The starting design was an antibody Fv that sat across a helix and neighbouring strands of its target, a fungal protein translocase subunit. All structures and binding outcomes described here were predicted, and none was measured.

Target sequence: MDTFLKECREFIIPEIMDAVLHTDSETLHEWCSEATYNVLTAGFQDQVAQGLVSDCKILELRNLDLVSAKVLENDIPVLIISFNTQEITVFRNRLTREVVYGKEDAIEEVTYACVMTITPENLSNPLTRGVRVMDMAKHNSRAYI

Starting design: VH: QVQLVQSGAEVKKPGASVKVSCKASGYDFNIPEIHWVRQAPGQGLEYMGWIFPLDGDTNYAQKFQGRVTMTRDTSISTVYMEVRRLRSDDTAVYYCATHLLHEDVWGQGTLVTVSS VL: DIVMTQSPSSLSASVGDRVTITCRASQNVSNYLHWYQHEPGKAPKLLIYAAKLLQGGVTSRFSGSGSGTDFTLTISTLQPEDFATYYCLQSFGSPGTFGGGTKVDIK

Structure prediction before any mutation:
Amino acid sequence: MDTFLKECREFIIPEIMDAVLHTDSETLHEWCSEATYNVLTAGFQDQVAQGLVSDCKILELRNLDLVSAKVLENDIPVLIISFNTQEITVFRNRLTREVVYGKEDAIEEVTYACVMTITPENLSNPLTRGVRVMDMAKHNSRAYI
Amino acid sequence: QVQLVQSGAEVKKPGASVKVSCKASGYDFNIPEIHWVRQAPGQGLEYMGWIFPLDGDTNYAQKFQGRVTMTRDTSISTVYMEVRRLRSDDTAVYYCATHLLHEDVWGQGTLVTVSS
Amino acid sequence: DIVMTQSPSSLSASVGDRVTITCRASQNVSNYLHWYQHEPGKAPKLLIYAAKLLQGGVTSRFSGSGSGTDFTLTISTLQPEDFATYYCLQSFGSPGTFGGGTKVDIK
């Protein structure tokens, strides 16, 4: 468990968060269930249609903890991981690079919950090594907009 | 499979308080947020606020700020929603709800009747 | 709080009609807009989440569109079981807020 939490803190969560912030649908498709993928990428097409690019940043990731561990009826483990980030949300015009949405100096403290499982059919994947993100959501933002 | 089971119907007088419970089962109590929504007779759905059971953090809609308190008891996987200084227009069905593993889960509703 | 303006407040339609319901947000809510069906005596039921994604177990007659401030729920072919009140909910801001609802009466 401690080795898995270290991998979450140092690799898995950073990989997923970077993919979300940089609209990396291919990486998200590798990590996420179809439902989670659809939620996380739902806004990507609208961003492209509006001529926007993401310049969002994760400044810090901390307090990553195992909230819950449970084995389902089919012997599939389900893990709930919580963590905090400090984030900057900025979207720019693709051509002019001017800020269209967000503020470059507004830091938000965000809390996330991430639900993961380990699936036998995905064990050979060299990126994910069996891990699949089944849900990911943010809650209790403390930033002022 | 996650289920939310609420406490039973209540009849209260104006000026009293009511505390409705919502117990999670079928999955871990570590559900990210529990939301509270009400519907008065003949009215639309009204969002009241949320509680995050893990750390007890809350957020209340402005209309309810100062009159509503949400708490949790992690030992029994239960959240509570209390409305103080009840008025007749607080008569409503109160629901707890959550969204977990892309499933929408609602409690069965709790009728609170406020009458003289 | 973000204000959600839903229209129409009620409508009557025949089985087989195409029904369109709209919501407008007082500020940009991105795609954090969800649609619920509510029948008296039952808990609300999620139909569409993230503006346009169909909730599991919901018939494909329901569809959602829009982003930002203007959103639409469409029922392609109205059925007798679609008699209900429909609500949009934004979850972009804290707290979330519901639209005023649209009651659909089937002739």

Numbering is sequential along each chain, without an antibody numbering scheme. In CDR-H3, heavy-chain Leu101 lay against target Val115 and Met134 and made a backbone hydrogen bond to Asp135. Heavy-chain His102 nestled among target Ala35, Thr36, Val39 and Asp135, hydrogen-bonding to Thr36 and the Met134 backbone.

Along the strands, heavy-chain Asp28 hydrogen-bonded to target Ser68, while heavy-chain Asn30 and Leu54 met target Val67. Heavy-chain Glu33 and Phe52 rested against target His139, and heavy-chain Trp50 against target Asn140. On the helix, light-chain Tyr49 touched target Val39, light-chain Leu53 covered target Asn38, Val39 and Ala42, and light-chain Lys52 formed a salt bridge with target Asp46.

The first mutant, heavy-chain Asn30Phe + His102Leu, underperformed the starting design in silico. It could not be placed reliably on the target, so only the old contacts offered clues. Leucine cannot make histidine's side-chain hydrogen bonds, and phenylalanine may have been too bulky beside target Val67. Either edit could have been responsible, and neither was kept.

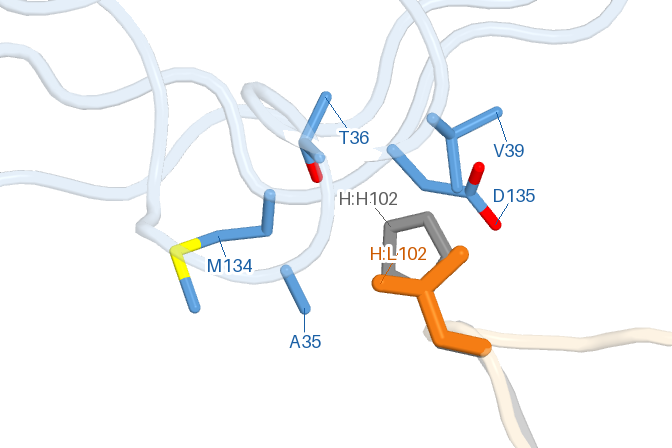
Heavy-chain His102Leu, with the old side chain in gray, the new one in orange, and target Ala35, Thr36, Val39, Met134 and Asp135 in blue. Here and below, any dashes link polar atoms that lie close in one sampled model; only those that persist from model to model count as bonds in the text.

With heavy-chain His102Val + light-chain Lys52Asp, predicted affinity fell sharply. No dependable pose emerged. Valine lacks the reach and polarity with which histidine had linked the target's helix and strand, and aspartate put a negative charge where lysine had paired with target Asp46. Both were plausible costs, though the pairing could not separate them.

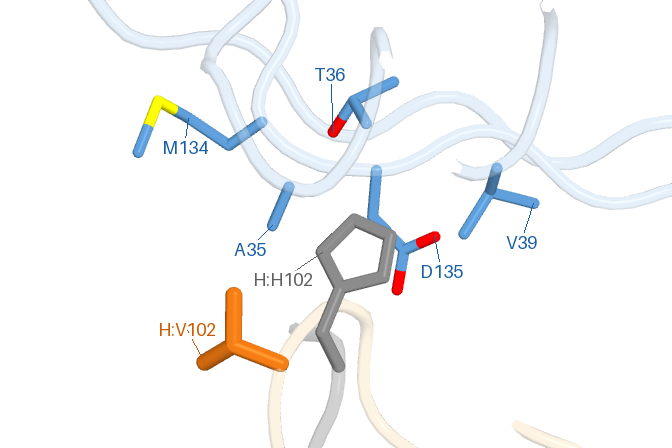
Heavy-chain His102Val, laid onto the earlier pose, near target Thr36, Val39, Met134 and Asp135.

The predicted effect of heavy-chain Glu33Leu + light-chain Lys52Asn was strongly negative. The binding geometry was again uncertain. Neutral asparagine could not preserve the salt bridge to target Asp46, while leucine removed a polar partner for target His139. Losing either charged side chain may have mattered.

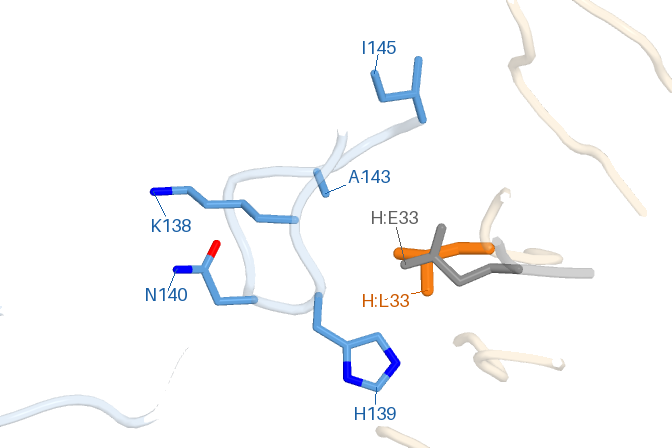
Heavy-chain Glu33Leu beside target Lys138, His139 and Asn140.

Heavy-chain Leu101Asp, made alone, greatly underperformed the starting design in silico. Although the mutant gave no trustworthy pose, the original setting suggested a reason. Leucine had covered hydrophobic target Val115 and Met134. An aspartate there would have to shed water to bury its charge, and would also sit near the like charge of target Asp135.

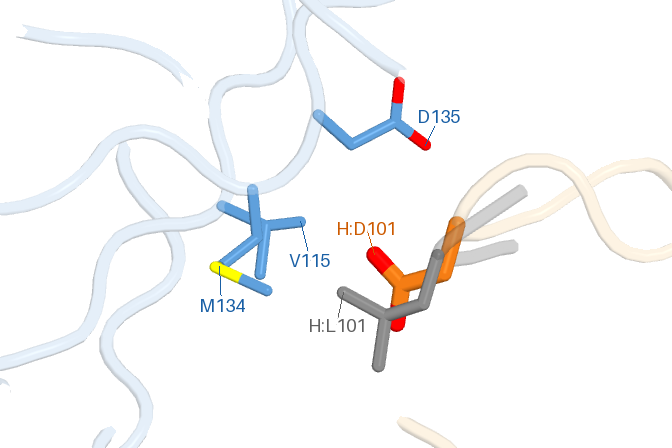
Heavy-chain Leu101Asp with target Val115, Met134 and Asp135.

Heavy-chain Gly26Tyr left predicted affinity essentially unchanged. Glycine had made no lasting contact, and tyrosine only grazed target Lys70. The pose shifted, and heavy-chain Asn30 lost its contact with target Val67. A large ring at the rim apparently added little, and the starting design remained the running best.

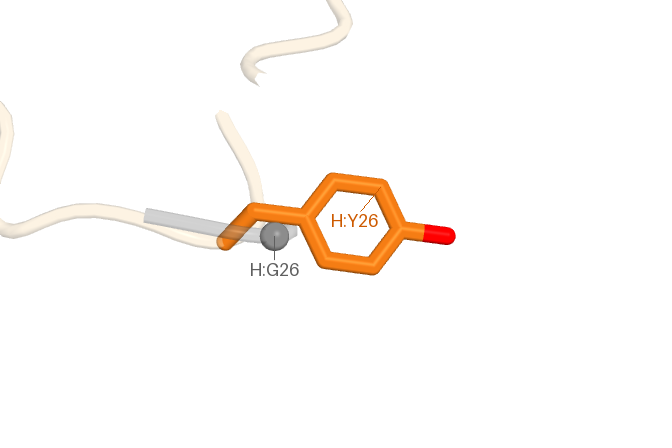
Heavy-chain Gly26Tyr, with no target residue close enough to be drawn.

Predicted affinity rose with heavy-chain Leu100Phe + light-chain Asn31Trp. The leucine had only brushed target Val115 and Asp135, whereas phenylalanine settled against Val115. Likewise, tryptophan turned a glancing contact with target Ala42 and Gly43 into real packing. Such small residues leave a flat patch of helix that can suit a broad ring.

Heavy-chain Asn30 lost its contact with target Val67, but the fuller packing seemed to outweigh this. Neither edit could be credited alone, and both entered the running best.

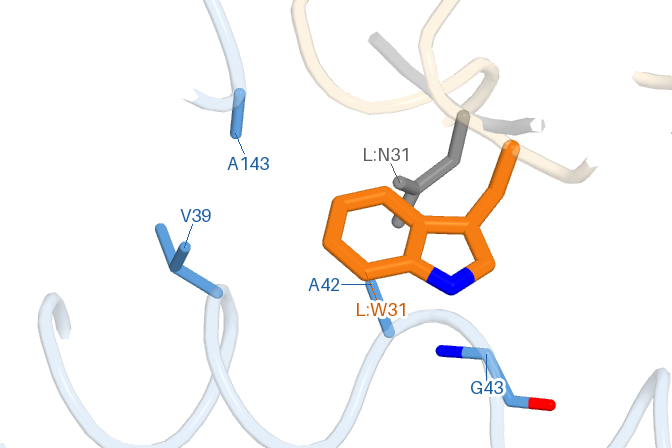
Light-chain Asn31Trp near target Val39, Ala42 and Gly43.

Heavy-chain Ala97Gly + Phe100Thr had a large negative predicted effect. No reliable complex was obtained. Threonine is probably too small and polar to replace the ring against target Val115. Heavy-chain Ala97 had no stable target contact, but glycine there may have loosened the base of CDR-H3. The pair was dropped.

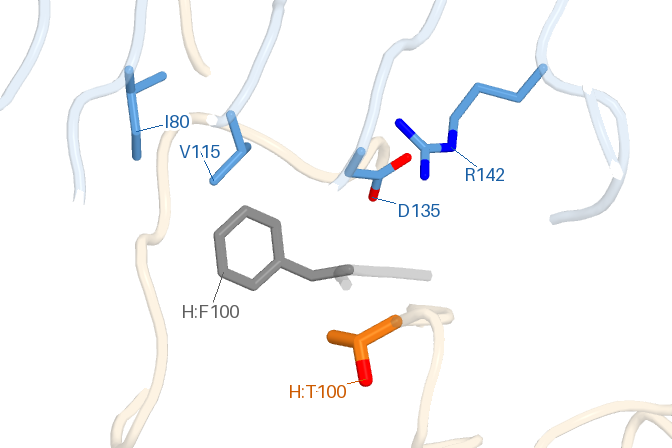
Heavy-chain Phe100Thr, laid onto the earlier pose, with target Ile80, Val115, Asp135 and Arg142.

The mutant heavy-chain Glu33Asp + light-chain Leu53Pro underperformed the running best in silico. Aspartate kept glutamate's charge but was one carbon shorter, and packing against target His139 dwindled to faint contact with His139 and Asn140. Proline still met target Asn38 but lost leucine's contact with Val39. Reduced reach at either site could explain the result.

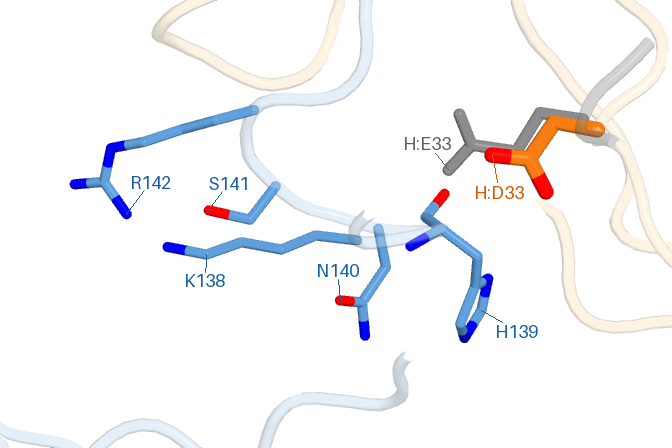
Heavy-chain Glu33Asp alongside target Lys138, His139, Asn140 and Ser141.

The predicted effect of heavy-chain Asp57Ser was neutral. Aspartate had leaned on target His139 and hydrogen-bonded to it, while serine bonded to target Asn140 instead. Contacts of heavy-chain Trp50 with target His139 and heavy-chain Phe100 with target Val115 also disappeared. The new bond may have offered some compensation, but the edit was not retained.

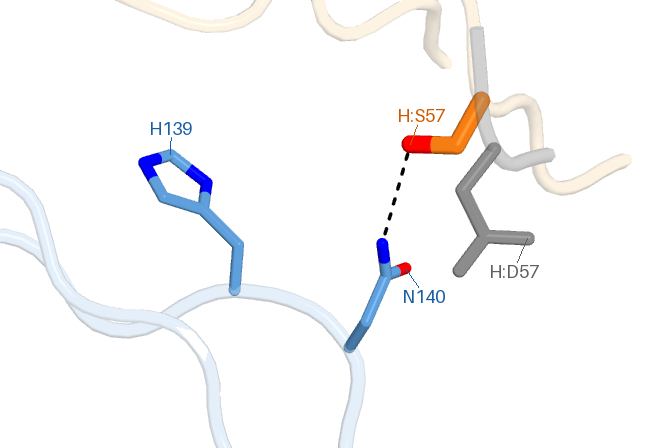
Heavy-chain Asp57Ser with target His139 and Asn140.

Heavy-chain Tyr27Phe + light-chain Ser91Gly roughly matched the running best in silico. Unlike the tyrosine, phenylalanine lay against target Lys70, Val78 and Ile80, and heavy-chain His102 gained packing with target Asp135. Light-chain position 91 made no consistent contact in either form. The contacts did not explain why the extra packing brought no benefit, and neither edit was carried forward.

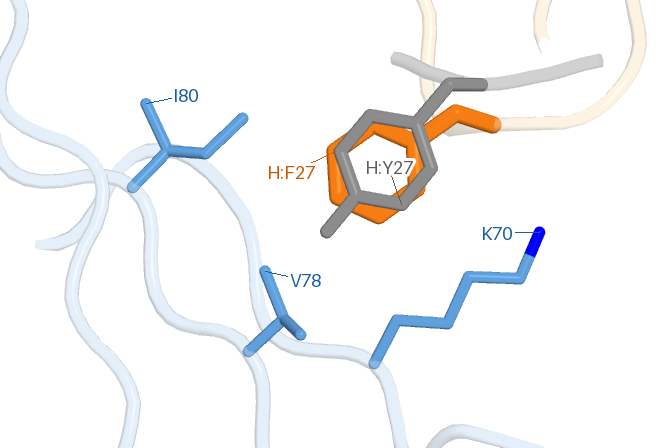
Heavy-chain Tyr27Phe near target Lys70, Val78 and Ile80.

Heavy-chain His99Arg outperformed the running best in silico and was adopted. Histidine had made no persistent target contact, and arginine only skimmed target Ile145, too little to account for the gain. An effect on loop shape or overall electrostatics was possible, but remained a guess.

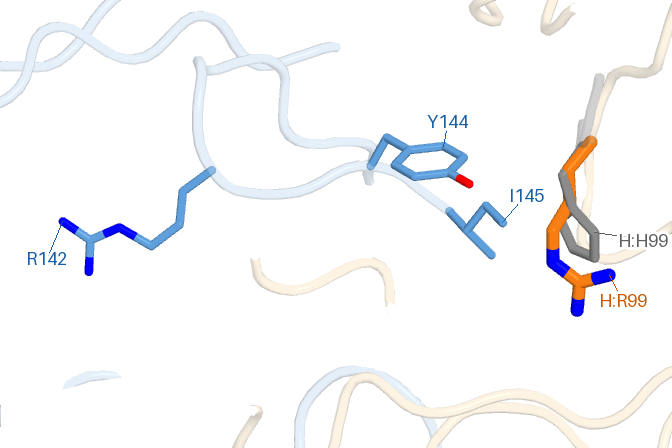
Heavy-chain His99Arg with target Arg142, Tyr144 and Ile145.

With heavy-chain Pro32Tyr, predicted affinity rose substantially. Proline had not engaged the target, whereas tyrosine lay over target Ala113 and Ala137. Alanines leave room on the face of a sheet, and the ring probably filled that space. Removing proline may also have let CDR-H1 adjust its backbone.

Elsewhere, heavy-chain Asp28 gained contact with target Val67, and light-chain Trp31 with target Asp46. Heavy-chain Ile31 left target Ile80, and heavy-chain His102 lost its hydrogen bond to the target's Thr36 backbone. This mutant became the running best.

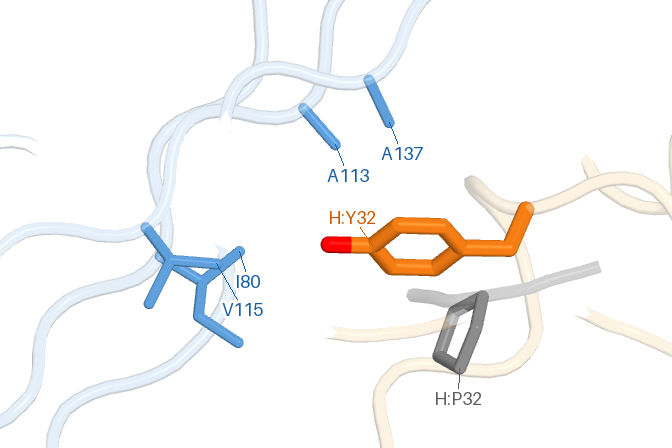
Heavy-chain Pro32Tyr among target Ile80, Ala113, Val115 and Ala137.

Heavy-chain Phe52Met + light-chain Phe92Leu had a negative predicted effect. Methionine kept the contact with target His139 but lost Thr111, and leucine no longer reached target Tyr101. In the shifted pose, heavy-chain Tyr32 left target Ala113, and heavy-chain Asp28 and Ile31 left target Val67. Target Asp135 gained a hydrogen bond from heavy-chain Tyr32 and a salt bridge from heavy-chain Arg99, but these apparently did not repay the lost packing.

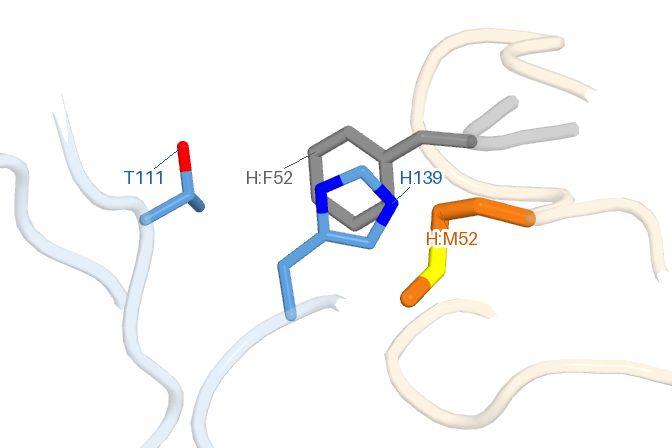
Heavy-chain Phe52Met beside target Thr111 and His139.

Predicted affinity held steady with heavy-chain Phe100Tyr. In the running best, the phenylalanine now rested on target Ile80, while tyrosine made only light contact with target Lys70, Ile80 and Asp135. The site seemed to tolerate an added hydroxyl without rewarding it, and phenylalanine stayed.

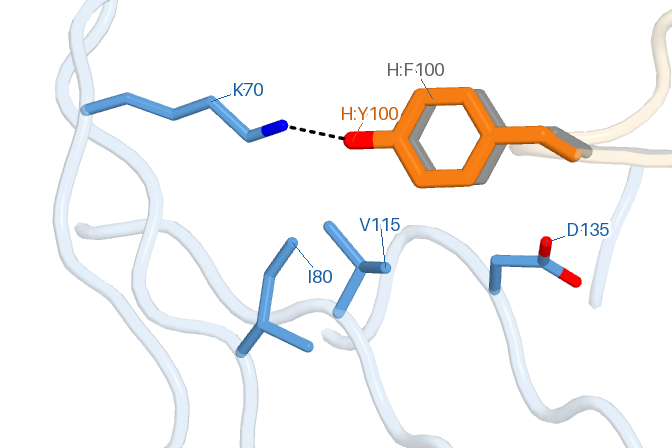
Heavy-chain Phe100Tyr with target Lys70, Ile80, Val115 and Asp135.

For heavy-chain Phe52Tyr + light-chain Tyr49Ser, predicted affinity fell. The new heavy-chain tyrosine preserved contact with target Thr111 and His139, while the light-chain serine lost target Val39. The pose moved, and heavy-chain Tyr32 again traded target Ala113 for a hydrogen bond to Asp135. Heavy-chain Asp28 and Ile31 left target Val67, although Ile31 picked up target Ile80 and heavy-chain His102 gained target Val39. The displacement of CDR-H1 may have been the cost, but it could not be assigned to one edit.

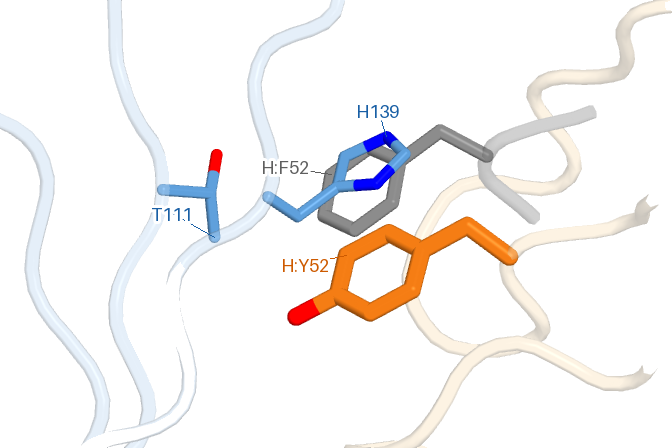
Heavy-chain Phe52Tyr next to target Thr111 and His139.

Heavy-chain Ile31Leu + light-chain Tyr49Thr outperformed the running best in silico. Leucine met the same target residues as isoleucine had: Val67, Ser82 and Ala113. Threonine gave up target Val39, just as serine had, so that contact was evidently not essential. The pose shifted, bringing heavy-chain Leu101 against target Leu72 and giving heavy-chain Gln1 packing and a backbone hydrogen bond with target Glu73. The benefit may have come from this reseating, and both edits were kept.

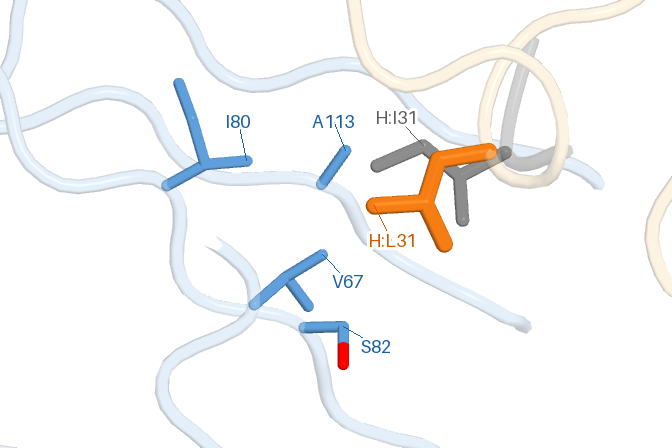
Heavy-chain Ile31Leu among target Val67, Ile80, Ser82 and Ala113.

Heavy-chain Phe52Val + light-chain Ser91Gly underperformed in silico by a wide margin. Valine lost the ring's contacts with target Thr111 and His139 and scarcely reached Asn140. As the pose changed, heavy-chain Asp28 lost its salt bridge to target Lys70 and its contact with Ile80. Heavy-chain Leu31 swapped target Ser82 for Ile80, and new CDR-H1 hydrogen bonds to target His139 and Asp135 did not appear to compensate.

Light-chain position 91 remained out of contact, and its glycine had earlier been part of a neutral pair. The heavy-chain edit was therefore the likelier cause, though it was never tested alone.

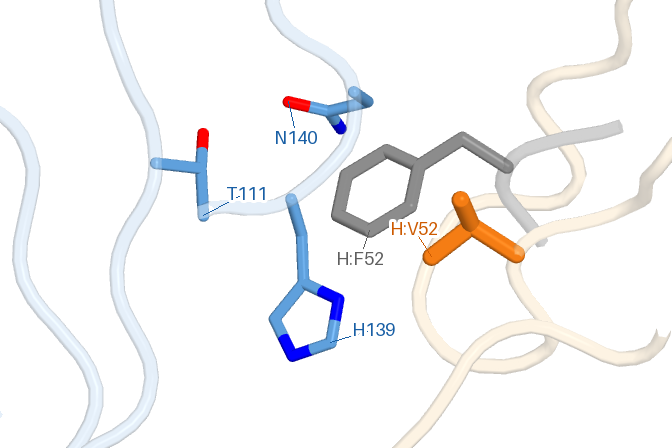
Heavy-chain Phe52Val with target Thr111, His139 and Asn140.

The best design overall carried heavy-chain Ile31Leu + Pro32Tyr + His99Arg + Leu100Phe and light-chain Asn31Trp + Tyr49Thr. It far outperformed the starting design in silico, and its interface was modelled with confidence.

Final design: VH: QVQLVQSGAEVKKPGASVKVSCKASGYDFNLYEIHWVRQAPGQGLEYMGWIFPLDGDTNYAQKFQGRVTMTRDTSISTVYMEVRRLRSDDTAVYYCATRFLHEDVWGQGTLVTVSS VL: DIVMTQSPSSLSASVGDRVTITCRASQNVSWYLHWYQHEPGKAPKLLITAAKLLQGGVTSRFSGSGSGTDFTLTISTLQPEDFATYYCLQSFGSPGTFGGGTKVDIK

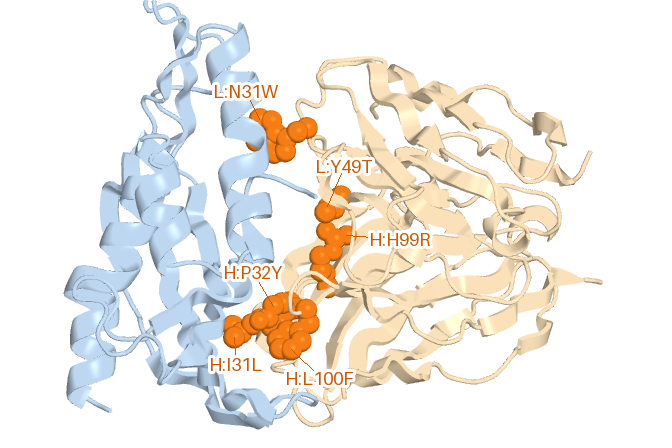
The whole final complex, with the target in pale blue, the binder in pale orange, and side chains that differ from the start as orange spheres.

Against this target, the predictions favored hydrophobic coverage of the strands and broad rings over small residues. The clearest single-edit evidence supported heavy-chain Tyr32 over target Ala113 and Ala137, and heavy-chain Leu101 against target Val115 and Met134. Heavy-chain Arg99 also helped, for unclear reasons. Paired edits supported an aromatic residue at heavy-chain position 100, leucine at heavy-chain position 31 together with light-chain Thr49, and light-chain Trp31 over target Ala42 and Gly43.

Around that core, the favored design kept heavy-chain Phe52 against target Thr111 and His139, light-chain Leu53 on the helix, and light-chain Phe92 against target Tyr101. Its polar contacts included heavy-chain His102 with target Thr36 and the Met134 backbone, heavy-chain Glu33 with target His139, and heavy-chain Asp28 with target Ser68 and Lys70. Light-chain Lys52 ended up hydrogen-bonded to target Gln45, while light-chain Ser67 engaged target Asp46.

The predictions argued most directly against a negative charge at heavy-chain position 101. With less certainty, because the edits came in pairs, they disfavored aliphatic replacements for heavy-chain His102, shortening or neutralizing heavy-chain Glu33, removing the positive charge of light-chain Lys52, replacing heavy-chain Phe52, and putting a small polar side chain at heavy-chain position 100.